# Nanobody changes against a zinc ribbon-containing protein

The target was a zinc ribbon-containing protein from unclassified Gammaproteobacteria, possibly a single domain of it.

Target sequence: MKELKPPHDPVEAVGQVYERLFEAVAEEWKQIGDRTEPVLHDLVGKARDKLFAAEEITGEQGQKLAEYLERDLRDMGRHLAETGRDLKDWLGFETALLEDWLAGLLLQAADRTEVEWLKLKMEAATERPTYRTGEVALPGTFECMKCGERLRLHKAGHIPPCPKCQATEFQRVAVD

Starting nanobody, numbered sequentially rather than by an antibody scheme: EVQLVESGGGLVQAGGSLRLSCVASGIDISGRLLAWYRQPPGNERDWVATIFGRLTAYADSVKGRFTVSRDNAKNTLYLQMNSLEPEDTATYYCWDWSTNIWGQGTLVTVSS

Predicted starting complex, target first:
């Protein structure tokens, strides 16, 4: 089963498109040779352009999704740089709770050679990025910056307000 | 200024088909992310289908039975509903992500 439950929030409808964009980025990544030195922005841009031309998607909505994905991938790169090769912790829950294709993409990124290459090429952020309510993110565990309450996204989707205090700023956390 | 107007709802027997329309004004639907939601009586709104350019996505409960499409020349979003069951009874809404604007809804009743 692909979904946890039908979304109550209208903006969660974009999550499936965001996952397709991530898949397109992963495909571009697979085609890069060991001696190529890609920049993350260029990878996401190529994937966006190919996917969106084929699907006749235009406008700022597509650009926004690409920017959100760059943020997610930079955060993943920072986690890899800090912890080595443990992408399961970046997710914050067991990969068995994801669809097989997405779990496979994340585990592929955990390959030793690709982990070191990813760490080098994504220029990991010096600070953890902030995720805000209304923005779209890949699956993960997010901690409210005001009260510490945690929420989980098992599919890509928008980040809701904190269920406890209604604050709107979060950081992705690596747990368990 | 931006408006979405649904039509095509009605009473249909189980196993039947309906095609819903959502006519947009004040926006050009080409290339936009648009969705159908439904609200069963006494329940919250549930996501049904999304279209973004040529990409489509469906809730598991309607996959294979419902098809979302659009006609850019008529600025109209469609939902083709086949093999309808009583649990598909709901008010159906179209929605535009960019403006967060909803239509007024169109009632679909599926009788056994």
């Amino acid at each position: 089963m692909k979904e946890l439950k039908p979304p109550h929030d209208p903006v969660e409808a974009v999550g499936q498109v965001y996952e397709r964009l991530f898949e397109a980025v992963a495909e571009e990544w697979k085609q890069i040779g060991d001696r190529t030195e890609p920049v993350l922005h260029d990878l996401v841009g190529k994937a966006r352009d190919k996917l969106f031309a084929a699907e006749e998607i235009t406008g700022e909505q597509g650009q926004k999704l690409a920017e959100y994905l760059e943020r997610d991938l930079r955060d993943m790169g920072r986690h890899l740089a800090e912890t080595g090769r443990d992408l399961k912790d970046w997710l914050g829950f067991e990969t068995a709770l994801l669809e097989d294709w997405l779990a496979g993409l994340l585990l592929q990124a955990a390959d030793r050679t690709e982990v070191e290459w990813l760490k080098l090429k994504m220029e990991a952020a010096t600070e953890r990025p902030t995720y805000r309510t209304g923005e779209v993110a890949l699956p993960g565990t997010f901690e409210c910056m005001k009260c510490g309450e945690r929420l989980r996204l098992h599919k890509a989707g928008h980040i809701p307000p904190c269920p406890k205090c209604q604050a709107t700023e979060f950081q992705r956390v690596a747990v368990d | 200024e931006v408006q979405l107007v649904e039509s095509g709802g009605g009473l249909v027997q189980a196993g039947g088909s309906l095609r819903l329309s959502c006519v947009a004004s004040g926006i050009d639907i080409s290339g936009r992310l648009l969705a159908w939601y439904r609200q069963p009586p006494g329940n919250e709104r549930d996501w049904v289908a999304t279209i973004f350019g040529r990409l489509t996505a469906y809730a598991d409960s309607v996959k294979g039975r419902f098809t979302v499409s659009r006609d850019n020349a008529k600025n109209t979003l469609y939902l083709q509903m086949n093999s309808l069951e009583p649990e598909d009874t709901a008010t159906y809404y179209c929605w535009d992500w960019s403006t967060n604007i909803w239509g007024q809804g169109t009632l679909v009743t599926v009788s056994s």

All structures and outcomes here came from computation, and no affinity was measured.

## CDR1 and CDR2 beside the target helices

The first variant carried R32Y in CDR1, where the nanobody's Arg32 only grazed target Gln61. It was predicted to bind worse than the parent sequence, and could not be placed reliably on the target. So light a contact did not explain the loss.

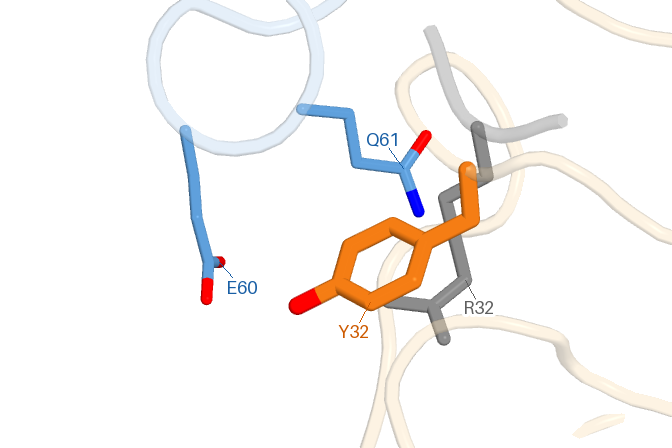
R32Y near target Glu60 and Gln61, with the old side chain gray, the new one orange and target residues blue. Here and below, any dashes link polar atoms that lie close in one sampled model; the discussion ignores those that don't recur across predictions.

The next variant combined T50F, G53D and Y58A in CDR2. Thr50 brushed target Ala13, Gly53 lay loosely against target Glu55, Glu56 and Ile57, and Tyr58 had no consistent contact. Computed binding went down, with no dependable binding mode. Phenylalanine may have been too bulky, or aspartate repelled by the glutamates, but the effects could not be separated.

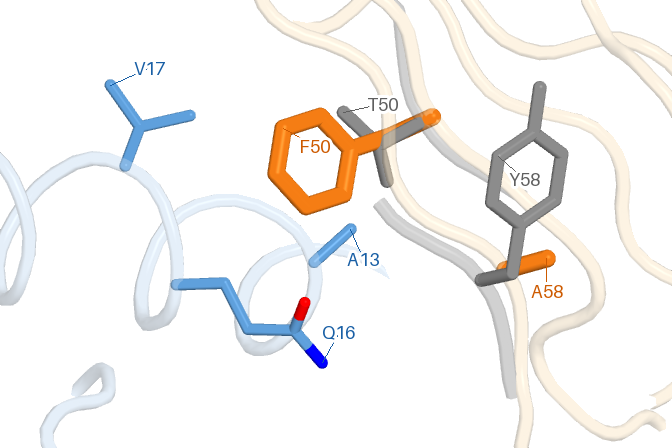
T50F and Y58A overlaid on the parent pose, with target Ala13, Gln16 and Val17.

S30K, F52D and S98A came together. Ser30 made no lasting contact, the nanobody's Phe52 rested against target Val17, Ile57, Gln61 and Leu65, and Ser98 in CDR3 touched target Gln61. The set was predicted to weaken binding and left the pose uncertain. Burying aspartate in that largely hydrophobic patch was a plausible cause.

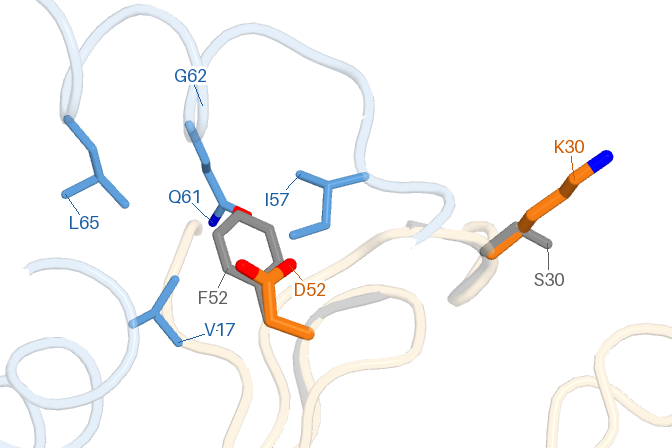
F52D and S30K overlaid on the parent pose, with target Val17, Ile57, Gln61 and Leu65.

F52K replaced the same ring on its own. This variant was predicted to bind more weakly, again without a trustworthy pose. Burying a charge without a partner is costly, so the patch probably suited lysine poorly.

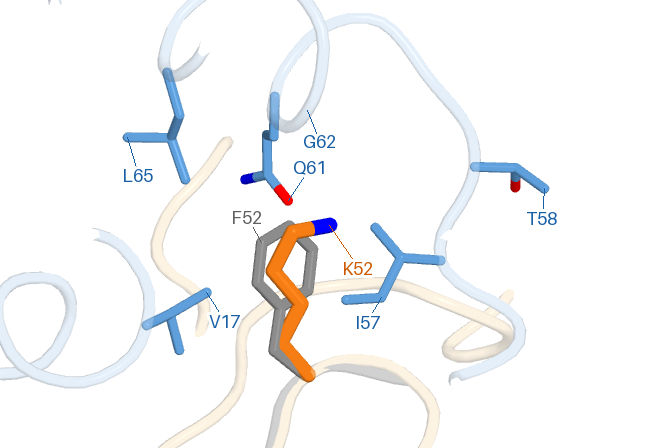
F52K overlaid on the parent pose, with target Val17, Ile57, Gln61 and Leu65.

F52Y kept a ring there and came with R54K and A59F. The nanobody's Arg54 lay against target Glu55 and Glu56 and hydrogen-bonded to the backbones of target Ala54 and Glu55, while Ala59 had no regular contact. Computed binding dropped, and no clear pose emerged. Tyrosine's hydroxyl may have fitted poorly, though either accompanying change could have been responsible.

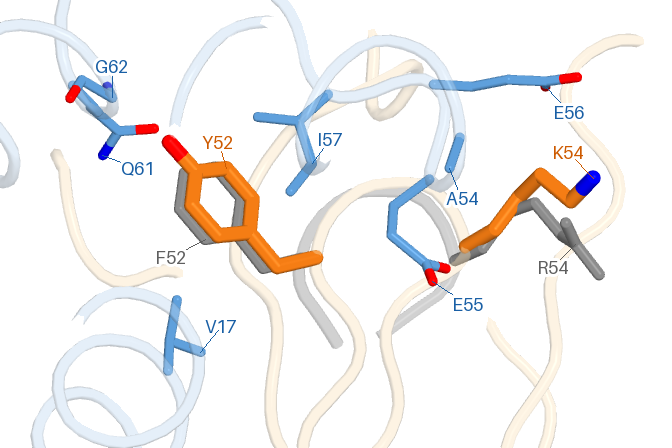
F52Y and R54K, with target Val17, Glu55, Glu56 and Ile57.

Another variant joined F52V, A57F and N100A. Besides Phe52 in its hydrophobic patch, it replaced Ala57, which touched target Gln16, and Asn100, which had no stable contact. It was predicted to bind more tightly and became the parent sequence, with all three changes carried forward.

The nanobody's Val52 met target Val17, Phe52 and Ile57, its Phe57 spread across target Gln16, Val17 and Arg20, and Ala100 remained unengaged. Elsewhere, Gly31 gained a backbone-to-backbone hydrogen bond with target Thr58, and Trp95 reached target Ala13. A smaller residue at 52 and a larger one at 57 may have seated CDR2 better, but no change was isolated.

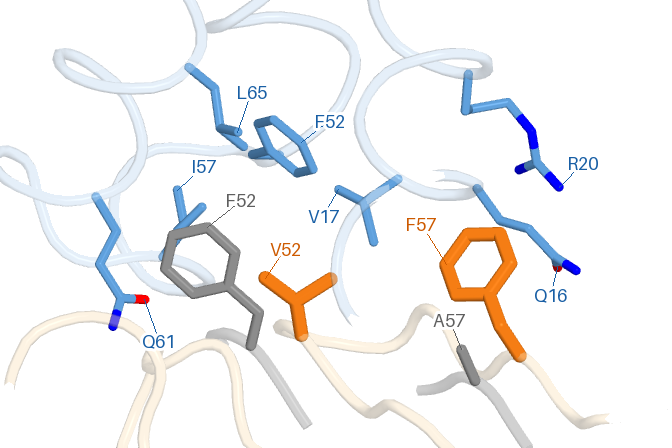
F52V and A57F, with target Gln16, Val17, Arg20, Phe52 and Ile57.

## The CDR2 tip and its neighbors

In the new parent sequence, the nanobody's Leu55 nestled against target Leu51 and Phe52. With L55R, computed binding fell sharply and the complex could not be modelled with confidence. Those greasy partners probably offered little to a charged guanidinium group.

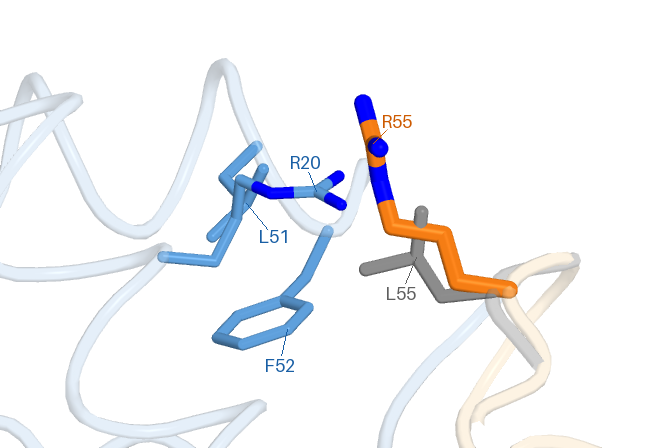
L55R overlaid on the parent pose, with target Arg20, Leu51 and Phe52.

L55D put the opposite charge there, alongside G53V and S98L. Gly53 skimmed target Glu56, while Ser98 touched target Gln61 and hydrogen-bonded to Glu60. The variant was predicted to bind far worse and had no convincing pose. A second charged residue at 55 fitted the idea of a hydrophobic requirement, but crowding at 53 or losing the serine hydroxyl could also have mattered.

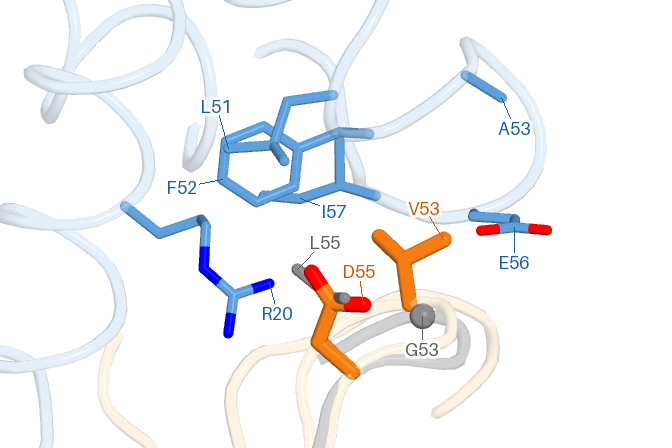
L55D and G53V overlaid on the parent pose, with target Leu51, Phe52 and Glu56.

R32K, R54N and F57H were tried as a group. Arg32 grazed target Thr58 and Gln61, Arg54 now formed a salt bridge with target Glu56, and Phe57 covered target Gln16, Val17 and Arg20. The combination was predicted to weaken binding greatly, leaving the placement unresolved. Asparagine could not supply the charge pair, and histidine offered a smaller, more polar ring, so both may have contributed.

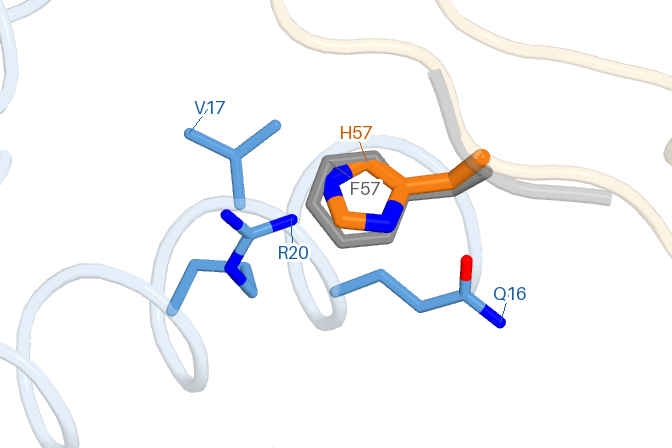
F57H, with target Gln16, Val17 and Arg20.

## Target Val14, Val17 and the Glu55–Thr58 loop

L33R changed a CDR1 leucine whose side chain sat against target Val14 and Val17 and whose backbone hydrogen-bonded to target Gln61. Computed binding went down steeply, and no reliable pose was found. The valines probably could not compensate for burying arginine's charge.

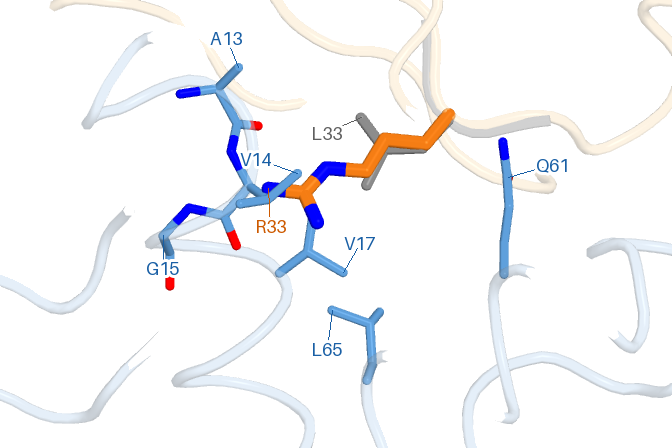
L33R overlaid on the parent pose, with target Val14, Val17 and Gln61.

L33W put a large aromatic group against the same valines. It was predicted to bind worse. Trp33 kept both contacts, reached target Ile57, Gln61 and Leu65, and hydrogen-bonded to the backbone of target Thr58, but the pose shifted. The nanobody's Ser30 gained a backbone hydrogen bond to target Thr58 and its Phe57 reached target Ala13, while Tyr37, Trp47 and Thr50 lost interactions with that alanine. The bulk apparently bought local contact at the expense of the wider fit.

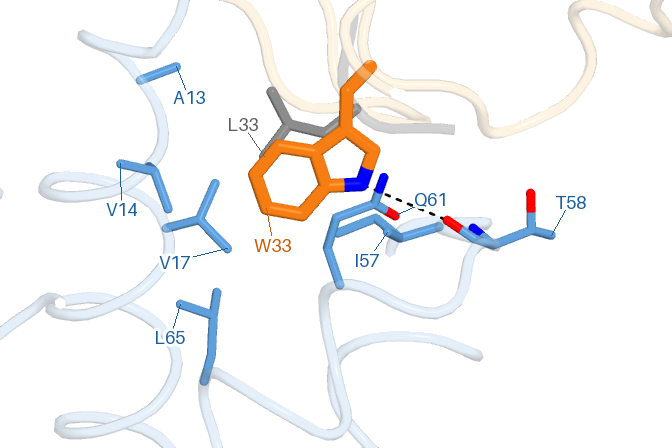
L33W, with target Ala13, Val14, Val17, Thr58 and Leu65.

R54P removed only the arginine that paired with target Glu56. This change was predicted to weaken binding. Pro54 made no persistent contact, although the nanobody's Tyr37 gained a hydrogen bond to the backbone of target Pro10. The missing salt bridge was a likely cause, and proline may also have constrained the loop.

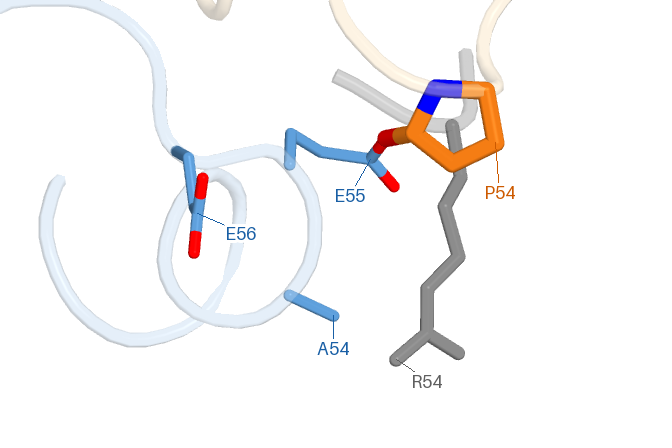
R54P, with target Ala54, Glu55 and Glu56.

V52T, G53A and D96N were each chemically modest. The nanobody's Val52 contacted target Val17, Phe52 and Ile57, Gly53 brushed target Glu56, and Asp96 just reached target Gln61. Together they were predicted to bind much more weakly, with no settled pose. Threonine resembles valine in shape but would bring a hydroxyl into the hydrophobic patch, and alanine may have restricted the turn. Neither explanation was tested separately.

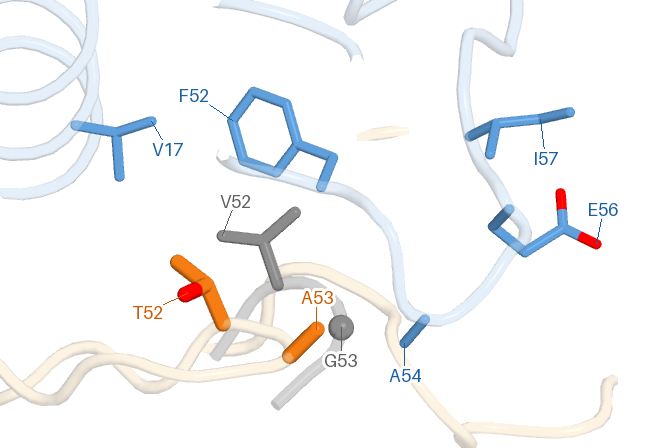
V52T and G53A, with target Val17, Phe52, Glu56 and Ile57.

R54G, L55I and T99G replaced the arginine paired with target Glu56, the leucine against target Leu51 and Phe52, and a threonine without regular contact. Computed binding declined a great deal, and the pose became uncertain. Glycine could not form the salt bridge, and isoleucine's earlier branching may have fitted badly despite its hydrophobicity.

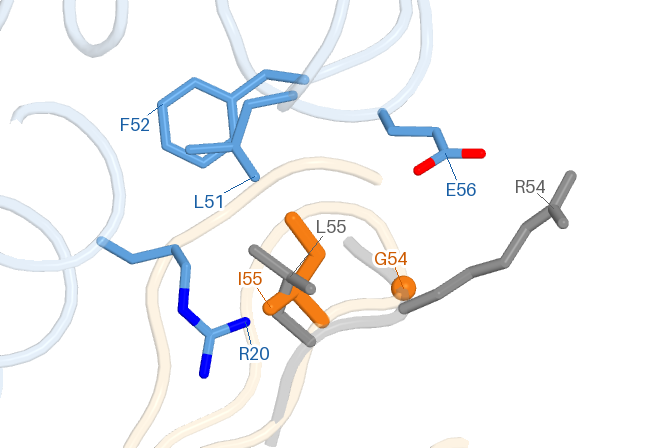
L55I and R54G, with target Leu51, Phe52 and Glu56.

S30K then returned on its own, replacing a serine that now lightly touched target Thr58. It was predicted to strengthen binding greatly and was kept in the parent sequence. Lys30 lay against target Glu55, the backbone of Gly31 gained a hydrogen bond to target Gln61, and Tyr37 gained one to the backbone of target Pro10.

A long, positive side chain plausibly suited this acidic loop, although no salt bridge was modelled for it. Its earlier appearance with F52D and S98A, on a different parent, showed how a combination can hide a useful change.

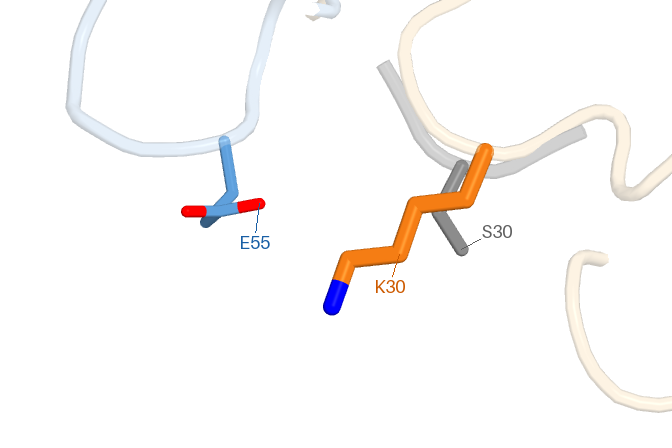
S30K, with target Glu55.

V52I added a single carbon to the valine that met target Val17, Phe52 and Ile57. The variant was predicted to bind far more weakly. Ile52 retained target Val17 and Ile57 but lost target Phe52. The nanobody also lost the hydrogen bonds from Gly31 to target Gln61 and from Gly53 to target Glu56, along with Leu55's contact with target Leu51.

New contacts from Arg45 to target Pro6 and from Arg54 to target Glu55 did not make up the difference. In this arrangement, even slightly more bulk seemed to unseat CDR2.

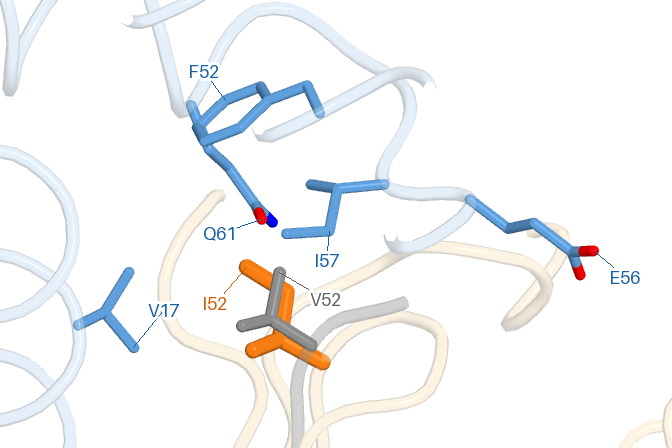
V52I, with target Val17, Phe52, Glu56 and Ile57.

G31L, L33I and S98P all involved residues next to target Gln61. Gly31 hydrogen-bonded through its backbone to that residue and to target Thr58, Leu33 bonded to it while touching target Val14 and Val17, and Ser98 leaned on it. Computed binding went down heavily.

Leu31 only grazed target Gln61, Ile33 kept just target Val17, and Pro98 preserved the serine's contact. Arg45 picked up target Pro6. The lost CDR1 hydrogen bonds offered a likely explanation, though no single change could be blamed.

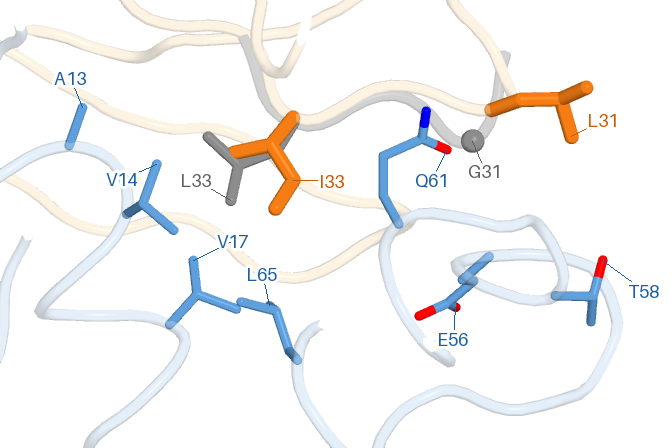
L33I and G31L, with target Val14, Val17, Thr58 and Gln61.

K30V, G53Y and F57R replaced the lysine against target Glu55, the glycine backbone-bonded to target Glu56, and the ring over target Gln16, Val17 and Arg20. This variant was predicted to bind much worse and gave no credible pose. Lost charge at 30, crowding at 53 and repulsion between Arg57 and target Arg20 were all possible causes.

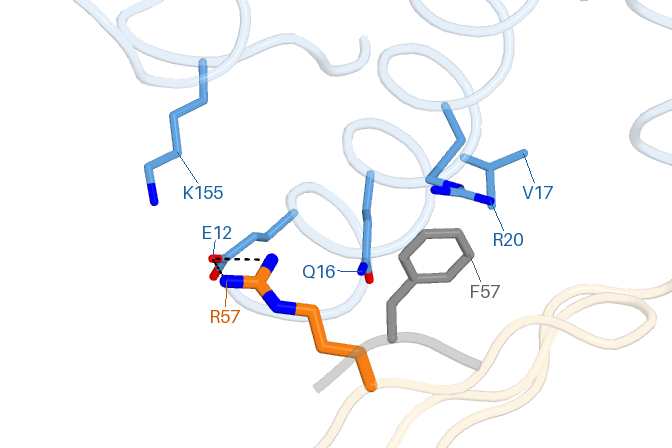
F57R overlaid on the parent pose, with target Gln16, Val17 and Arg20.

## The interface as a whole

The best design carried S30K, F52V, A57F and N100A. It was predicted to bind far better than the starting nanobody, with moderate confidence in the modelled interface.

Its sequence was: EVQLVESGGGLVQAGGSLRLSCVASGIDIKGRLLAWYRQPPGNERDWVATIVGRLTFYADSVKGRFTVSRDNAKNTLYLQMNSLEPEDTATYYCWDWSTAIWGQGTLVTVSS

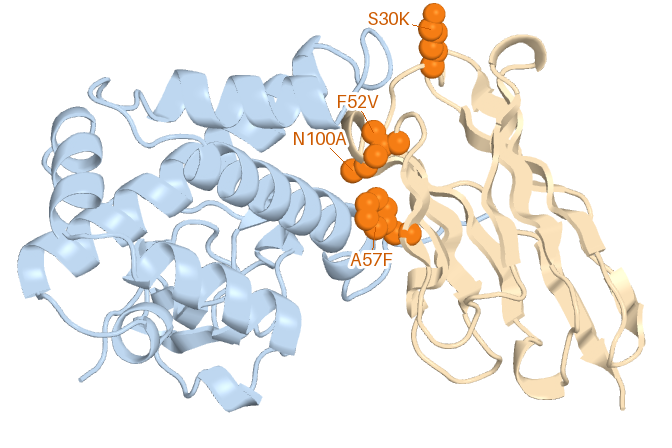
The whole final complex, with the target pale blue, the binder pale orange and side chains that differ from the start as orange spheres.

The predictions favored well-fitted hydrophobic side chains at the center: the nanobody's Leu33 against target Val14 and Val17, Val52 against target Val17, Phe52 and Ile57, and Leu55 against target Leu51 and Phe52. The ring of Phe57 covered target Gln16, Val17 and Arg20, though its contribution was never isolated.

Along the target's acidic loop, they favored positive side chains, with Lys30 beside target Glu55 and Arg54 paired with target Glu56. The nanobody's Gly31 and Gly53 supplied backbone hydrogen bonds, and every variant replacing either fared worse, always with other changes present.

The rest of the interface was mainly aromatic and went untested. The nanobody's Tyr37, Trp47, Trp95 and Trp102 covered the target between Pro6 and Gln16, while Trp97 lay against target Val14, Gln61, Lys64 and Leu65 and hydrogen-bonded to target His158.

The predictions argued against charge at nanobody positions 33, 52 and 55, against losing Arg54, and against outgrowing leucine at 33 or valine at 52. They favored a close fit that preserved the backbone hydrogen bonds over added bulk.